Student: A leucine on one helix of this target sits amid side chains from the binder's loops and framework. The target is a Cytophagales response regulator containing CheY-like receiver, AAA-type ATPase, and DNA-binding domains, and the binder is a nanobody.

Target sequence: MNSFHSIILVDDDPINNLINRRLITRLNISPIVEEFLEAEKAIEKLRRLDKSLNTLIFLDINMPVMNGWDFLNHYILEFSERNDKIVVLSSSIDFQDRQRASEYKCVFGFIEKPLTPEKIKSIL

Starting nanobody: QLQLVESGGGLVQAGGSMRLSCAASGTFDVKVMGWHRQAPGKQRELVAKINDVLIYYDDSVKGRFTISRDNTKNTVYLQMNSLKVEDTAVYYCAAVALDGGWKLYWGQGTQVTVSS

Computed backbone of the complex, before any changes:
Amino acid sequence: MNSFHSIILVDDDPINNLINRRLITRLNISPIVEEFLEAEKAIEKLRRLDKSLNTLIFLDINMPVMNGWDFLNHYILEFSERNDKIVVLSSSIDFQDRQRASEYKCVFGFIEKPLTPEKIKSIL
Amino acid sequence: QLQLVESGGGLVQAGGSMRLSCAASGTFDVKVMGWHRQAPGKQRELVAKINDVLIYYDDSVKGRFTISRDNTKNTVYLQMNSLKVEDTAVYYCAAVALDGGWKLYWGQGTQVTVSS
């Protein structure tokens, strides 16, 4: 069973963050769940977090200003010594988005929304 | 494979200025570029990074260093003003580019030595 210091939710829709927090809390896979409405704020959190403390990050692709792809590129540049697992969330079954996500070694999984207990367990 | 060619660096007195440049070779899709530095006995740390959306500076260099990019040449610059002895380090250019996957590339590093 994978163990994480914390779960990080990155989605510009606060309703998605609320729903996913409830779901993740019920699964009891980490005592810490943090939500960010902006990709840049999640990056600021990771910068402050001890690099030995790994996280599971649920990352929405479609966000204004800094989208999920921007997040991934900045993650690679700044956090190459971290061992977080990043799961990309998409509201679309677009094959091109799945293929693009596969080009990122730091991407551990790709999940079509909505997030469900079964989908989370299938990647852990 | 992407190559990063750094230029600039050398010895400078405290309070002085220096400009580093780094050119990415080839026709790669480069999304973000930046500079890291490694002082003697310390771990490599991010100094500044730039893409179309974000410019970031470490707190230790804000107001003294300026990063800029010439997208037509895939070249990034670091203008370093009001240099301090604490800025002494090997400076590494970094880039994230698509090459069978999104990968981090490093330059060979250039020494910047700031004397008191």

What surrounds that leucine?

Tutor: It is target Leu77, touched by binder Val32, His36, Lys49, Val96 and Leu104, numbered sequentially rather than by an antibody scheme. Nearby, binder Lys49 hydrogen-bonds to target His74 and forms a salt bridge with Glu78. All structures and outcomes here are predictions, with no affinity measurements behind them.

Student: Binder Gly34 in CDR1 grazes target Leu77, and Tyr56 in CDR2 rests against target Arg47. Does the G34D, Y56F variant weaken or strengthen the association?

Tutor: It greatly weakens the predicted association, leaving no reliable pose. Burying a carboxylate beside a leucine could be costly, though the lost tyrosine hydroxyl may also matter. The starting design remains the current lead.

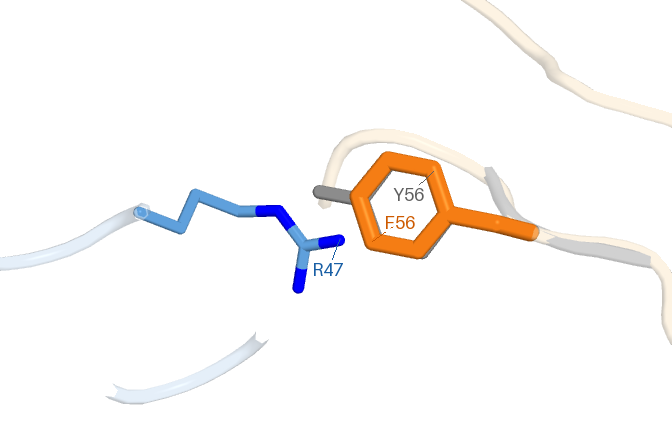
Y56F beside target Arg47, overlaid on the earlier pose, with the old side chain gray, the new one orange and target residues blue. The close-ups each come from a single predicted structure, whose polar contacts are dashed; the text counts only contacts that most of the models share.

Student: Tell me whether G34W with L54H gains or loses affinity. Besides that glycine, it replaces binder Leu54 in CDR2, which leans on target His74.

Tutor: It loses much of its predicted affinity, and no trustworthy complex emerges. Tryptophan may not fit where glycine sits, but its effect cannot be separated from the histidine's.

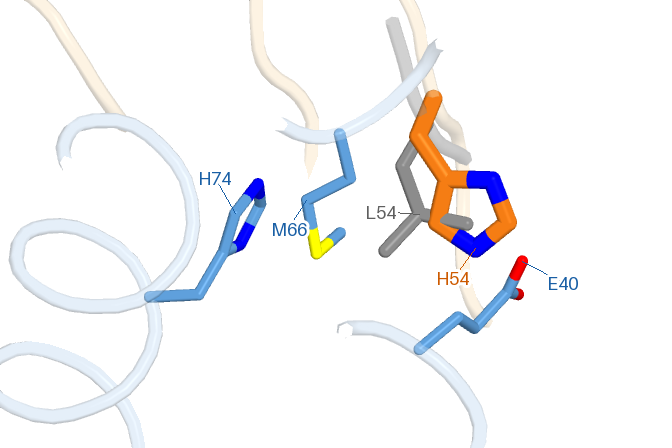
L54H overlaid on the earlier pose, with target Glu40, Met66 and His74.

Student: Binder Val32 in CDR1 touches target Asn73, His74 and Leu77. Trp102 in CDR3 lies against target Glu103 and Tyr104, hydrogen-bonding to both. Up, down, or flat: how does V32T with W102P affect binding?

Tutor: Far down, by prediction. Thr32 only brushes Asn73 and Leu77. Pro102 meets target Ile76, Glu103 and Tyr104 without those hydrogen bonds; proline has neither a backbone NH nor a side-chain donor. Binder Tyr56 gains a hydrogen bond to target Arg47, but binder Lys49 loses its salt bridge and Asn51 its bond to target His74. The disturbance seems to spread across the interface.

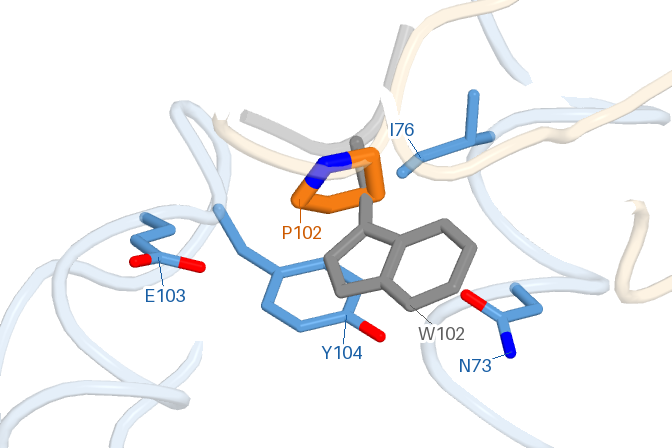
W102P with target Asn73, Ile76, Glu103 and Tyr104.

Student: Before I put G34Y with Y56W on the order sheet, does it hurt binding? These are again the positions facing target Leu77 and Arg47.

Tutor: Yes, predicted binding suffers badly, with no dependable placement. Both replacements add bulk, so crowding is plausible.

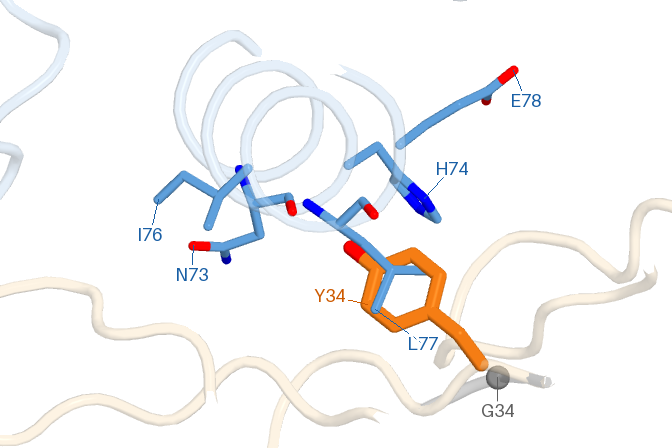
G34Y overlaid on the earlier pose, with target Asn73, His74, Ile76, Leu77 and Glu78.

Student: G34F with L98Q changes the same glycine and binder Leu98, a CDR3 residue just reaching target Glu103. Is the association weaker or stronger?

Tutor: Much weaker in the model, and the pose is uncertain. Each of these Gly34 replacements has a companion, but together they suggest little room beside target Leu77.

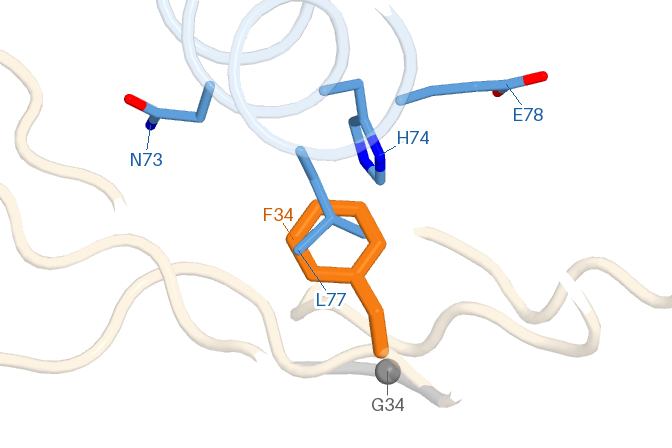
G34F overlaid on the earlier pose, with target Asn73, His74, Leu77 and Glu78.

Student: Binder Val32 sits against the Leu77 helix, while Val53 in CDR2 skims target Val65 and Asp70. Does V32F with V53I gain or lose affinity?

Tutor: It loses predicted affinity heavily. There is no secure pose to inspect, but a phenyl ring may be too large for the valine's niche.

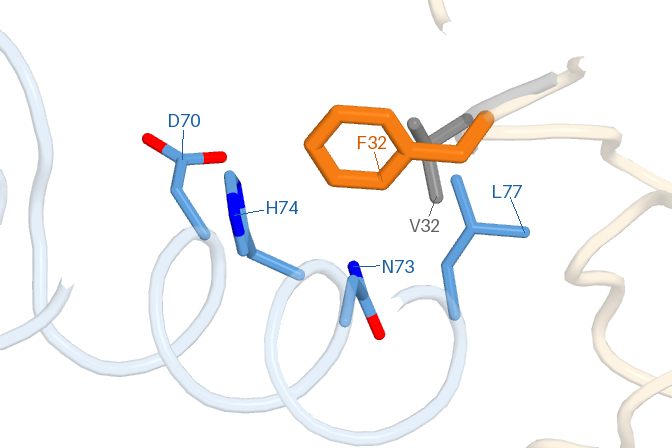
V32F with target Asp70, Asn73, His74 and Leu77.

Student: At those same valines, is binding up, down, or flat for V32I with V53G?

Tutor: Up, as predicted binding goes, and this becomes the current lead. Ile32 keeps the contacts with target Asn73, His74 and Leu77, while Gly53 makes no lasting contact. Binder Lys31 eases off Asn73, and binder Asn51 and Leu54 off His74. The contacts don't explain the gain, and neither replacement can claim it alone.

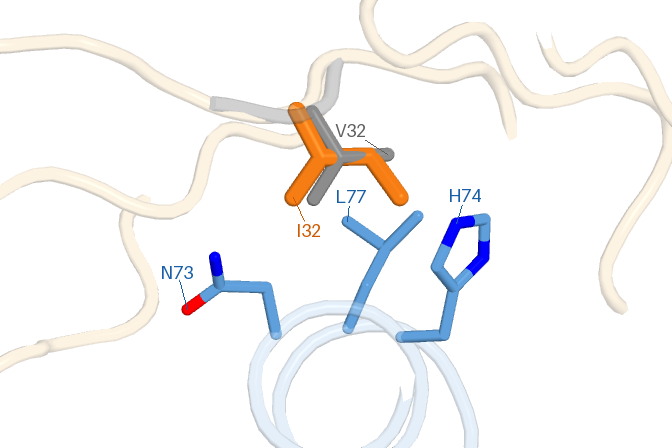
V32I with target Asn73, His74 and Leu77.

Student: Binder Lys49 in CDR2 engages target His74, Leu77 and Glu78, though it lies near the like-charged Arg47. Ala94 in CDR3 grazes Leu77. Before I order K49S with A94Y, does it hurt?

Tutor: Yes, severely, according to the prediction, which settles on no convincing pose. Serine removes the possible repulsion but cannot supply the salt bridge or lysine's long packing surface. Tyrosine may also crowd Leu77.

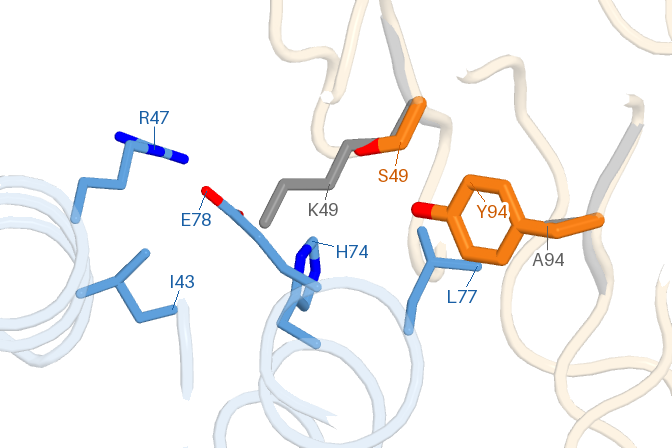
K49S and A94Y overlaid on the earlier pose, with target Ile43, Arg47, His74, Leu77 and Glu78.

Student: Binder Ile32 lies on the Leu77 helix and Tyr56 on target Arg47. Does I32E with Y56R weaken or strengthen the association?

Tutor: It sharply weakens the modelled association, and the placement is unreliable. Glutamate probably buries a charge, while arginine would face another arginine. Either could be responsible.

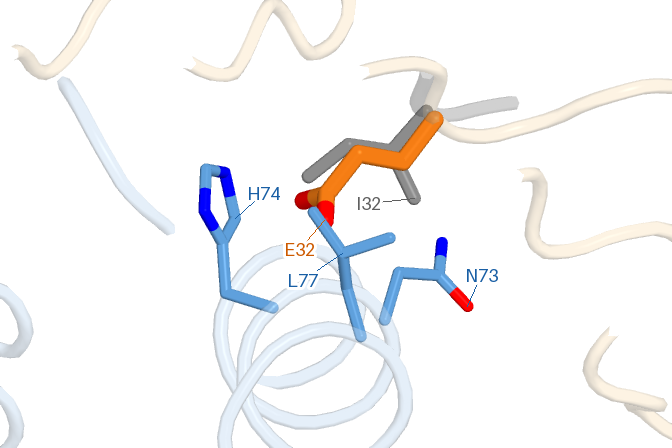
I32E overlaid on the earlier pose, with target Asn73, His74 and Leu77.

Student: Y56F with L104D alters that tyrosine and binder Leu104, which presses on target Leu77 from CDR3. Is affinity gained or lost?

Tutor: A great deal of predicted affinity is lost, with no credible complex. Aspartate is likely a poor partner for leucine. Y56F appears only alongside a new aspartate, so the hydroxyl's value stays unknown.

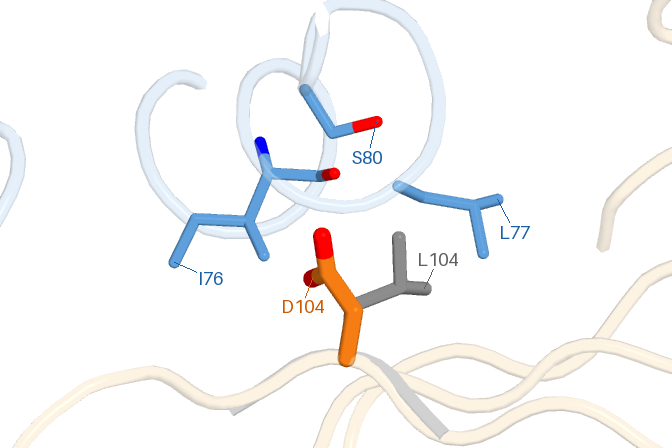
L104D overlaid on the earlier pose, with target Ile76, Leu77 and Ser80.

Student: Binder Ile32 contacts target Asn73, His74 and Leu77, and Asn51 in CDR2 now only brushes target Asp70 and His74. Up, down, or flat for I32V with N51S?

Tutor: Predicted binding goes up. The restored Val32 keeps the same partners, Ser51 hydrogen-bonds to His74, and binder Lys31 settles back against Asn73. The shorter serine may suit the histidine better, though the valine could contribute. This is now the current lead, carrying N51S and V53G.

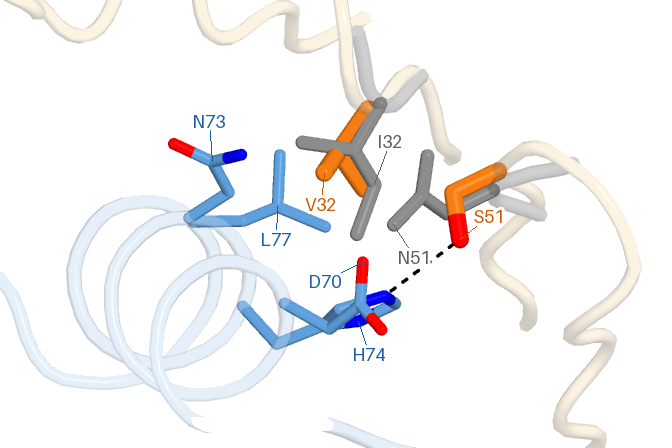
I32V and N51S with target Asp70, Asn73, His74 and Leu77.

Student: Would ordering V32G with L98D cost me binding? It replaces that valine on the helix and the leucine just touching target Glu103.

Tutor: Yes, computed binding falls steeply, without a well-defined pose. Glycine presumably leaves a gap over target Leu77, and aspartate may repel Glu103.

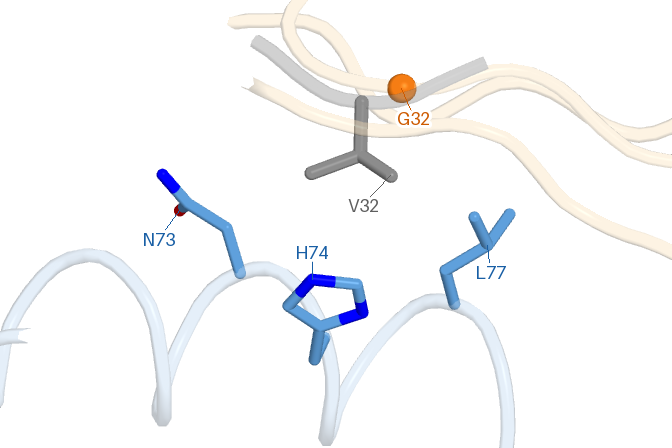
V32G with target Asn73, His74 and Leu77.

Student: In CDR2, Asp52 has no consistent target contact, and Leu54 now rests on target Met66. Does D52S with L54I weaken or strengthen the association?

Tutor: Neither; predicted binding is about the same, so the current lead stays. Ser52 also lacks a steady partner, while Ile54 touches target Met66 and His74. This edge seems to tolerate modest changes.

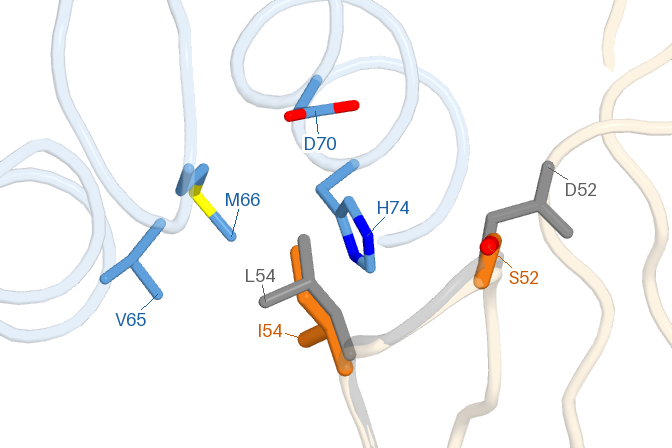
L54I and D52S with target Val65, Met66, Asp70 and His74.

Student: Tell me whether V32Y with S51F gains or loses affinity. Binder Val32 covers part of the Leu77 helix, and Ser51 bonds to target His74.

Tutor: It loses predicted affinity by a wide margin, leaving the arrangement uncertain. Phenylalanine cannot make serine's hydrogen bond, and the added rings probably crowd the helix.

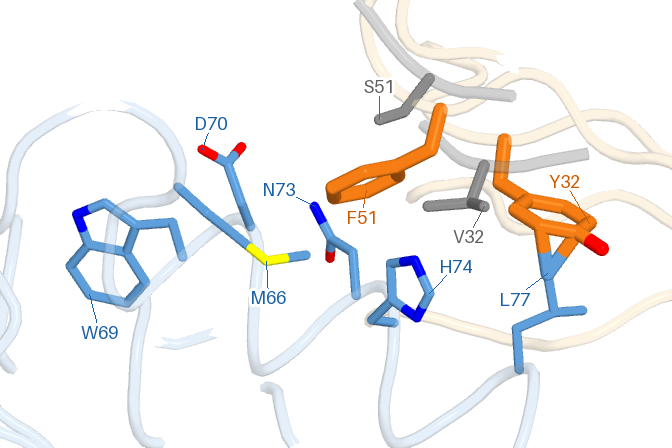
V32Y and S51F with target Met66, Trp69, Asp70, Asn73, His74 and Leu77.

Student: In CDR3, Ala95 lightly touches target Leu77, as Leu98 does target Glu103. Up, down, or flat for A95M with L98F?

Tutor: Up in the prediction, and both replacements join the current lead. Met95 still only grazes Leu77, whereas Phe98 lies firmly against Glu103. Binder Trp102 loses a hydrogen bond to Glu103, although their backbone-to-backbone bond is present. The ring's broader surface may explain the gain, but methionine could share the credit.

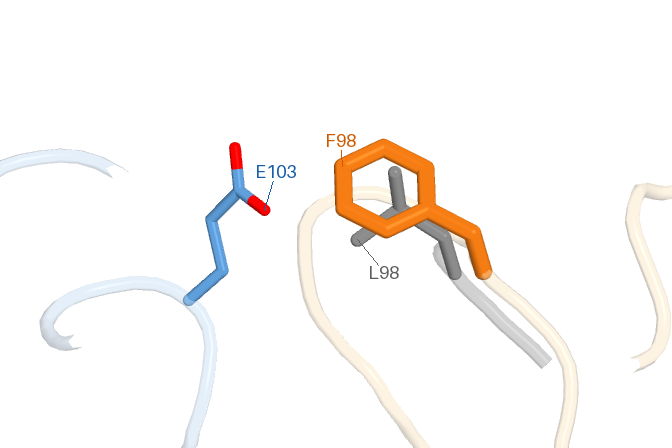
L98F beside target Glu103.

Student: Binder Ser51 bonds to target His74, and Leu54 now skims target Glu40, Met66 and His74. Before S51D with L54D goes on the order sheet, does it hurt?

Tutor: Yes, expected binding suffers greatly, and no pose is dependable. The new negative charges would lie near target Glu40 and Asp70, so repulsion is a reasonable guess.

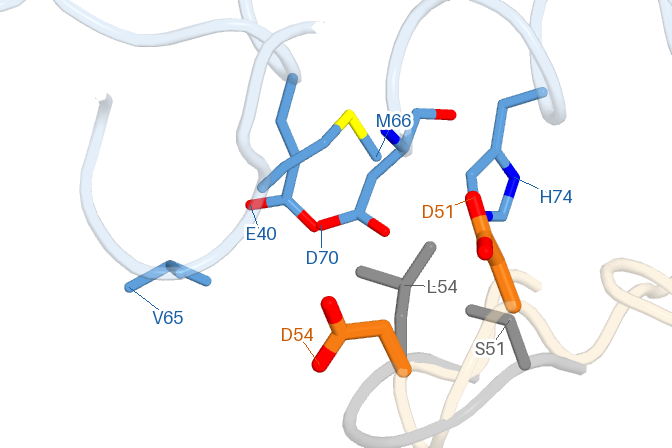
S51D and L54D overlaid on the earlier pose, with target Glu40, Val65, Met66, Asp70 and His74.

Student: Which variant ranks highest overall?

Tutor: The one carrying N51S, V53G, A95M and L98F, which is predicted to bind far better than the start and has a confidently modelled interface.

Its sequence: QLQLVESGGGLVQAGGSMRLSCAASGTFDVKVMGWHRQAPGKQRELVAKISDGLIYYDDSVKGRFTISRDNTKNTVYLQMNSLKVEDTAVYYCAMVAFDGGWKLYWGQGTQVTVSS

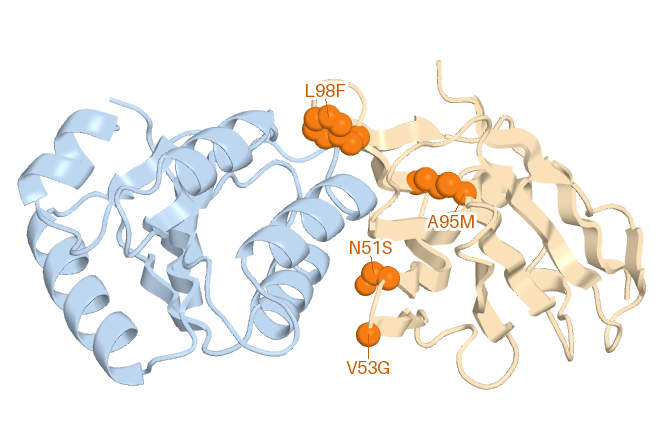
The whole final complex, with the target pale blue, the binder pale orange and side chains that differ from the start as orange spheres.

Student: So what does this target want from a binder?

Tutor: The predictions favor a close hydrophobic fit around target Leu77, supplied by binder Val32, Val96 and Leu104. Binder position 32 suits valine or isoleucine, and position 34 seems best left as glycine.

Around that core, they favor binder Lys49 reaching target His74 and Glu78, and a small hydrogen-bonding residue, Ser51, beside His74. Aromatic side chains cover the flanks: binder Tyr56 on target Arg47, Phe98 on target Glu103, and Trp102 on target Glu103 and Tyr104. The framework helps too, with Gln43 bonding to target Lys51 and Leu46 against target Glu78.

On the binder, they disfavor rings at 32, 34, 51 or 94, acidic groups facing Leu77 or the target's carboxylates, and stripping away the contacts of Val32, Lys49 or Trp102. Because the replacements come in pairs, each of these single-position preferences remains an inference.